The target is the putative glycosyltransferase EpsJ from Alcaligenaceae: MRQEPVRVSIVLPVRNGAAFLPQALDSITANWSGSDELIVVDDGSTDGTAGILDTFQSRHACVRLAAQGVGPAAARNLGLAAARGRWIAFLDHDDWWPQGRLDAHCRELARHRGAAAVMGKTRYVFEAGSDPSRCRFSEEEQAARHLFHLGASTFSRAVFERHGGFDPALRFSEDQDFFLRLRDAGCEILRVPEIGLMYRNHASNMTRHVPTRHLGLCQVLHASILRRRSGTAV

The starting design is a 72-residue minibinder: MLPEPPIVKIHEDLIPLLREIRRKEGYEAMRKAVNDYVREAVEGMLLFIPDPDEVYRLGRSLKEILLKKASQ

The site combines a helical stretch of the target, including His214, Leu217, Leu221, His222 and Ile225, with a neighboring helix bearing Phe179 and Leu180 and loops bearing Phe137 and Phe148. The binder meets it with three helices and the loop between helices 2 and 3. All structures and binding outcomes here are computed, not measured. Each variant is compared with the parent sequence, the best design so far.

## Variant 1: A41V

Binder Ala41, in helix 2, grazes target Leu221 and Ile225. Placed in the parent sequence, A41V favorably shifts predicted binding. Valine also touches them only lightly, while binder Glu54 gains contact with target Val210 and binder Asp51 approaches the like-charged target Glu141. The extra bulk may suit this hydrophobic patch, though the contacts do not establish that. A41V is carried forward.

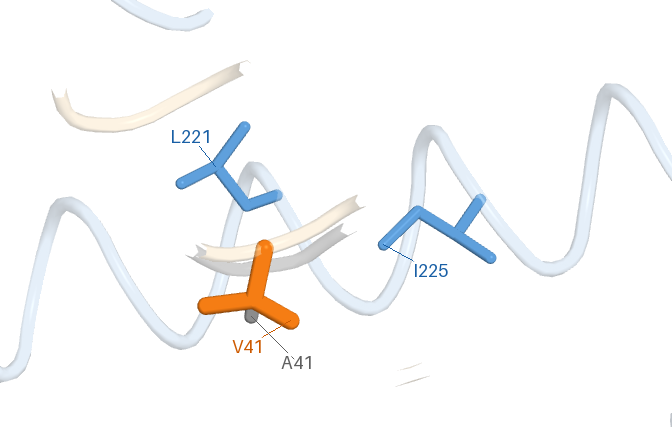
A41V beside target Leu221 and Ile225, with the old side chain gray, the new one orange and target residues blue. Dashes in these pictures mark polar contacts in a single prediction; only those that persist from model to model count as bonds in the text.

## Variant 2: E40I

Binder Glu40, in helix 2, rests against target Ile225 and forms salt bridges with Arg228 and Arg229. With E40I in place, predicted binding is much weaker. Isoleucine keeps the Ile225 contact but loses the salt bridges, and binder Glu54 loses target Val210 and Arg213. A branched hydrocarbon probably makes a poor neighbor for the charged arginines.

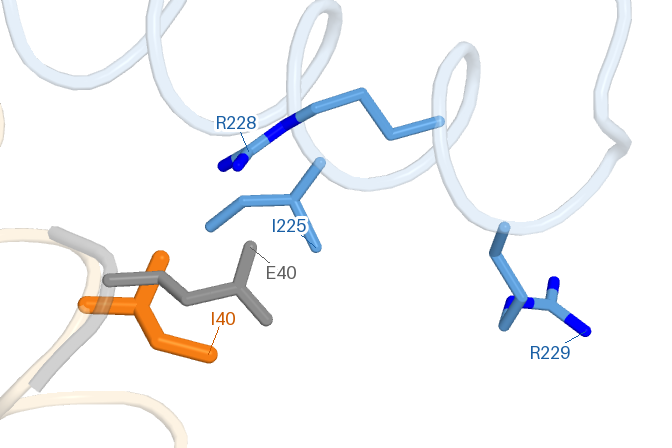
E40I with target Ile225, Arg228 and Arg229.

## Variant 3: D53K

Binder Asp53, in helix 3, has no consistent target contact. The predicted outcome of D53K is no real change in binding. Lysine finds no partner either, which likely explains why reversing the charge is tolerated. The parent sequence stays.

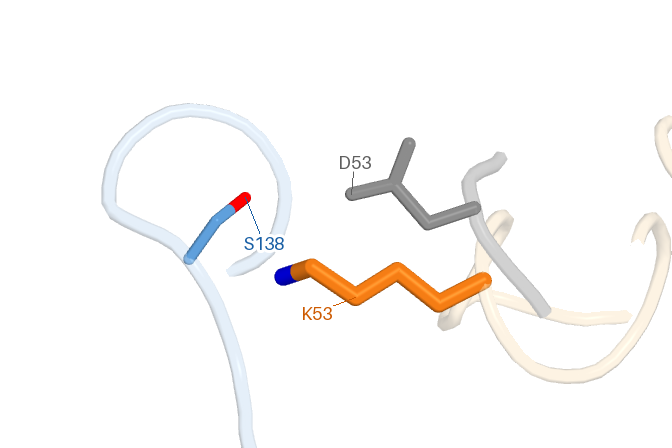
D53K near target Ser138.

## Variant 4: R39N

Binder Arg39 lies in helix 2 without engaging the target. Following R39N, the binder is expected to bind about as strongly as before. Asparagine also stays clear, suggesting that the interface needs neither length nor charge here. The substitution is not kept.

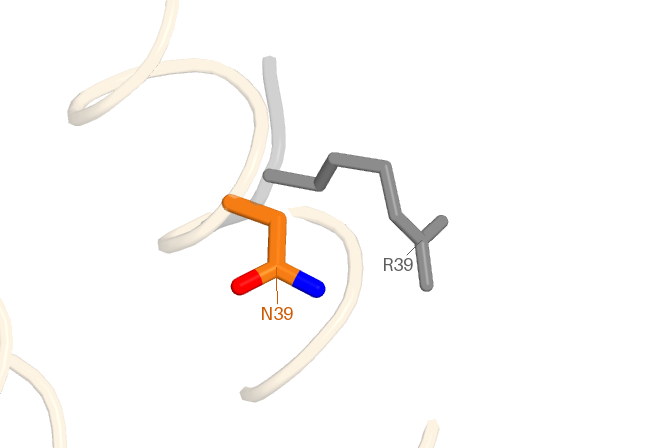
R39N, with no target residue close enough to draw.

## Variant 5: G44H

Binder Gly44, in helix 2, just brushes target Arg183 and Leu221. The computed binding outcome for G44H is a large loss. The complex can no longer be modelled confidently, so there are no new contacts to interpret. Glycine has no side chain, and a histidine ring may simply not fit where the helix passes so close to the target.

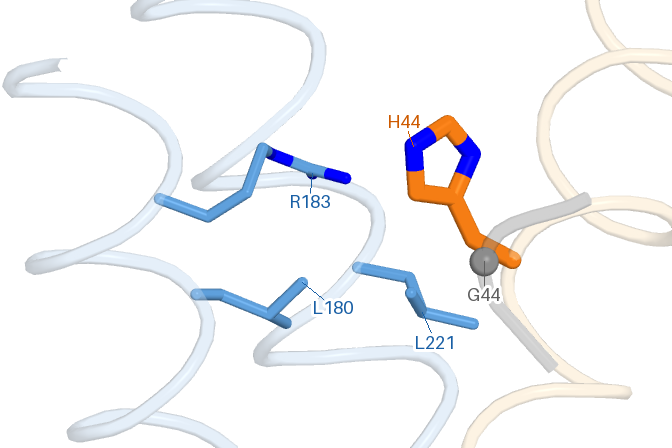
G44H among target Leu180, Arg183 and Leu221.

## Variant 6: L47H

Binder Leu47, at the end of helix 2, leans on target Phe148 and Arg183 and makes a backbone-to-backbone hydrogen bond with Phe148. With L47H, the modelled hold on the target is essentially unchanged. Histidine loses Arg183 but retains both interactions with Phe148. A backbone bond needs no particular side chain, which may explain the tolerance. Leucine remains in the parent sequence.

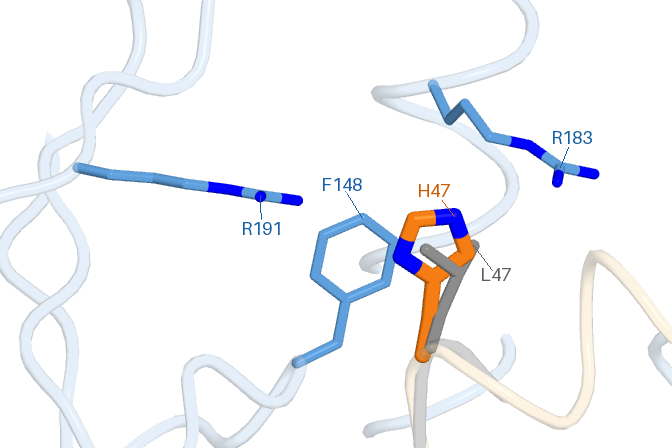
L47H with target Phe148, Arg183 and Arg191.

## Variant 7: L17M

Binder Leu17, in helix 1, makes no lasting contact with the target. L17M leaves predicted binding about where it was and is not adopted. Methionine likewise stays off the interface, so this exchange of hydrophobic residues probably alters little that the target encounters.

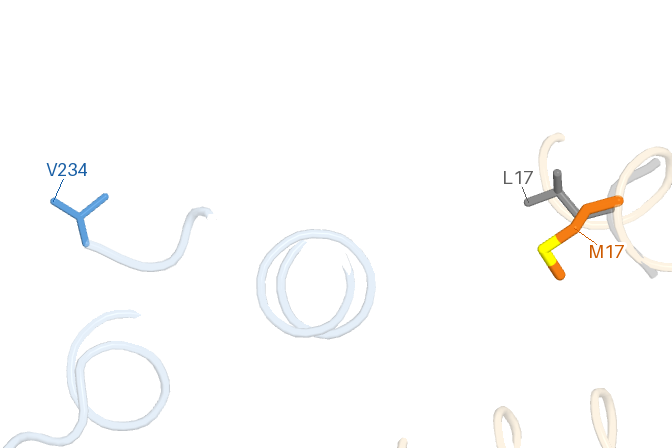
L17M near target Val234.

## Variant 8: E40Q

This substitution returns to binder Glu40, which contacts target Ile225, Arg228 and Arg229. With E40Q in place, predicted binding is about the same as for the parent sequence, which is retained. Glutamine still lies against Ile225 but forms no salt bridges. Losing them therefore cannot by itself explain the isoleucine result; a polar side chain of glutamate's length appears sufficient.

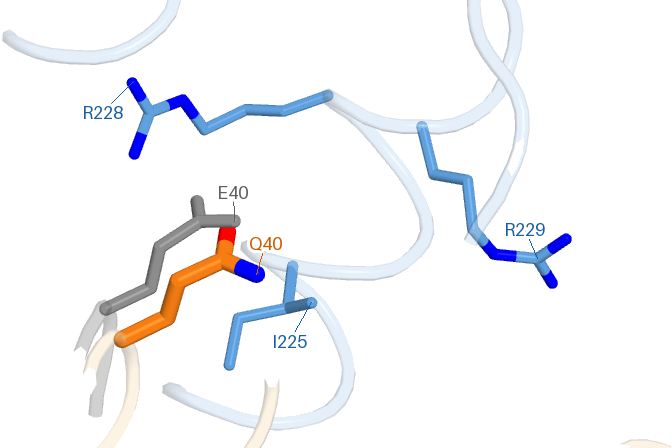
E40Q with target Ile225, Arg228 and Arg229.

## Variant 9: H11F

Binder His11, in helix 1, sits against target His222. H11F brings no real change in predicted binding. Phenylalanine makes no persistent target contact, but binder Ile10 and Asp13 now press on His222, with Ile10 leaving target Leu215 and Gln219. These shifts may offset one another. His11 stays.

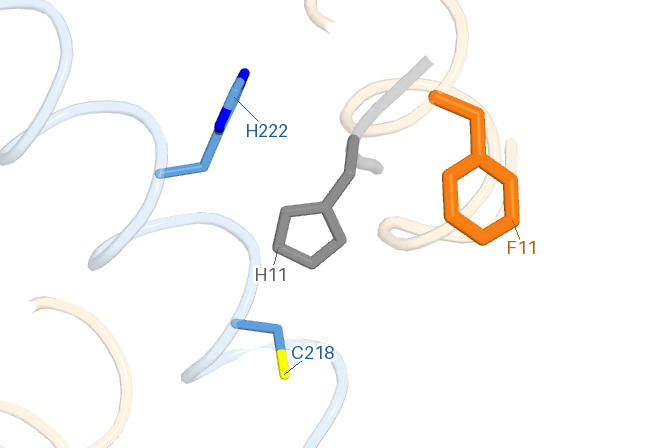
H11F beside target Cys218 and His222.

## Variant 10: F48N

Binder Phe48, at the end of helix 2, nestles among target Phe148, Gln176, Phe179, Leu180 and Leu217. Following F48N, the binder is predicted to bind far more weakly. Asparagine loses Phe179 and Leu180, and nearby binder Leu47 and Pro50 lose target Arg183 and Leu147, respectively. A small polar amide probably leaves this largely hydrophobic pocket underfilled.

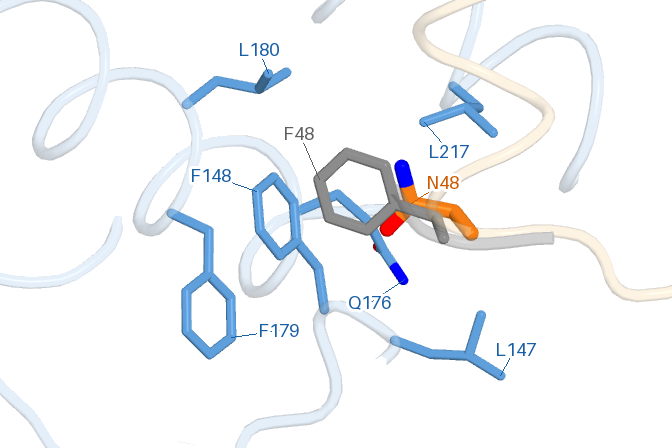
F48N among target Phe148, Gln176, Phe179, Leu180 and Leu217.

## Variant 11: D13F

Binder Asp13, in helix 1, hydrogen-bonds to target His222. Against the parent sequence, the computed binding outcome for D13F is a loss. Phenylalanine cannot make that bond and finds no stable replacement contact, while binder His11 also leaves His222. The target histidine seems to prefer a polar partner here.

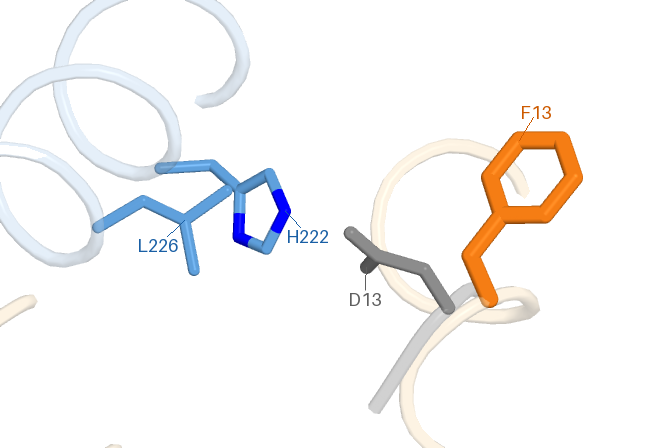
D13F beside target His222 and Leu226.

## Variant 12: I49F

Binder Ile49, in the loop after helix 2, contacts target His214 and Leu217. With I49F, the modelled hold on the target loosens. Phenylalanine touches the same residues, so the immediate contacts do not explain the loss. Its ring may displace neighbors, since binder Leu47 loses target Arg183 and binder Glu54 loses its salt bridge with target Arg213.

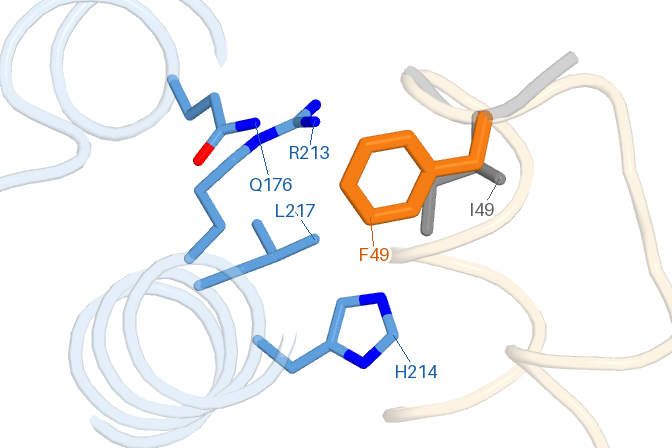
I49F with target Gln176, Arg213, His214 and Leu217.

## Variant 13: E40N

Binder Glu40, the partner of target Ile225, Arg228 and Arg229, now becomes asparagine. E40N unfavorably shifts predicted binding, though less than E40I. Like both earlier replacements, asparagine keeps Ile225 and loses the salt bridges, so these contacts cannot distinguish them. Glutamine may fare better because it is a carbon longer and more comfortable in a helix.

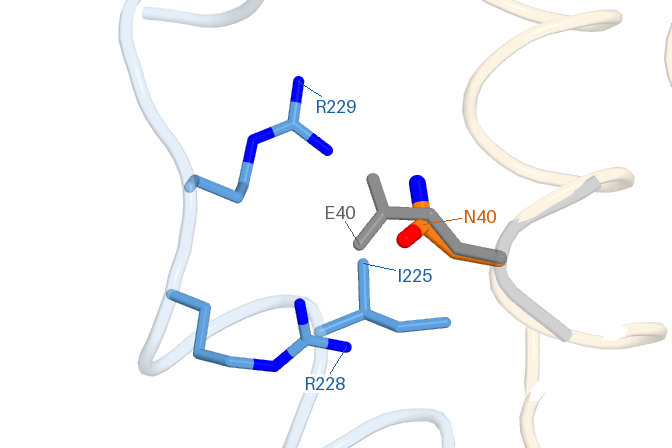
E40N with target Ile225, Arg228 and Arg229.

## Variant 14: F48L

Binder Phe48 occupies the target pocket lined by Phe148, Gln176, Phe179, Leu180 and Leu217. With F48L in place, predicted binding is much weaker. Leucine picks up target Leu221 but, like asparagine, misses Phe179 and Leu180. Binder Met45, Leu47 and Ile49 also lose contacts. Hydrophobicity alone appears insufficient; the pocket probably needs the reach and flat shape of the ring.

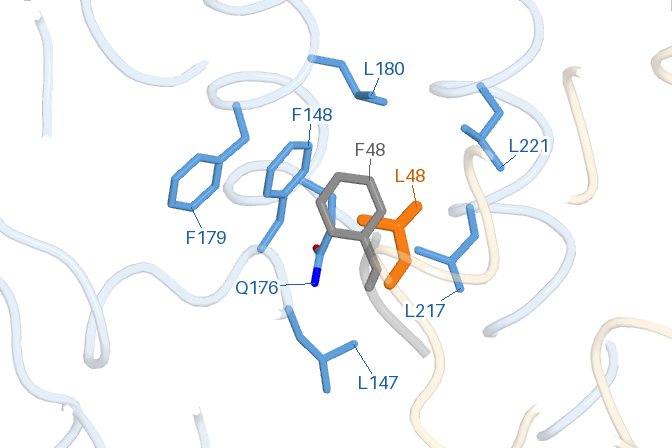
F48L among target Phe148, Phe179, Leu180, Leu217 and Leu221.

## Variant 15: P16D

Binder Pro16, in helix 1, has no regular contact with the target. The predicted outcome of P16D is a gain in binding. Aspartate makes no such contact either. Binder Ile7 gains target Leu215, while binder Ile10, Leu14 and Glu54 lose packing against target Cys218, His222 and His214, respectively. These changes do not explain the gain, although replacing proline restores a backbone NH and may let helix 1 settle differently. P16D is carried forward.

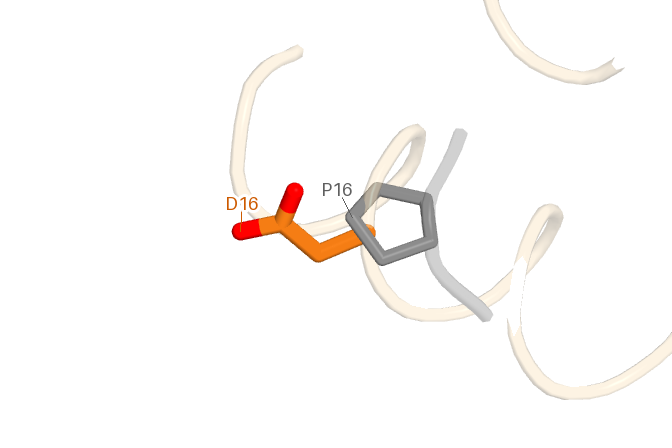
P16D, with no target residue close enough to draw.

## What the target wants

The best design is variant 15, carrying P16D/A41V, with predicted binding far better than the start's and a confidently modelled interface: MLPEPPIVKIHEDLIDLLREIRRKEGYEAMRKAVNDYVREVVEGMLLFIPDPDEVYRLGRSLKEILLKKASQ

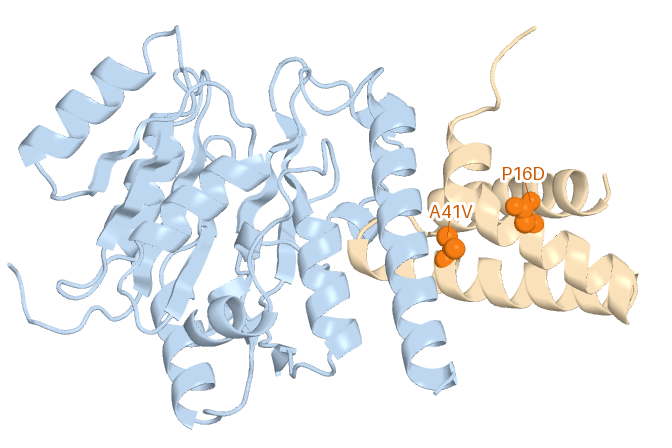
The whole final complex, target pale blue and binder pale orange, with side chains that differ from the start as orange spheres.

The predictions favor phenylalanine at binder position 48, reaching target Phe179 and Leu180, and glycine at the close approach of position 44. Around these, they favor valine over alanine at 41 and isoleucine over phenylalanine at 49. Binder Leu47 and Pro50 make backbone hydrogen bonds to target Phe148 and Arg145, although position 47 also accepts histidine.

On the polar side, the predictions favor Asp13 facing target His222 and a long polar side chain, glutamate or glutamine, at position 40. Binder Tyr37 and Glu54 hydrogen-bond to target His222 and His214 but remain untested. Away from direct contact, aspartate is preferred to proline at 16, while the substitutions tried at 17, 39 and 53 matter little.

The changes to avoid, by these predictions, are shrinking Phe48, putting a ring at 44 or 49, replacing Asp13 with a bulky hydrophobic residue, and placing a short or branched side chain at 40.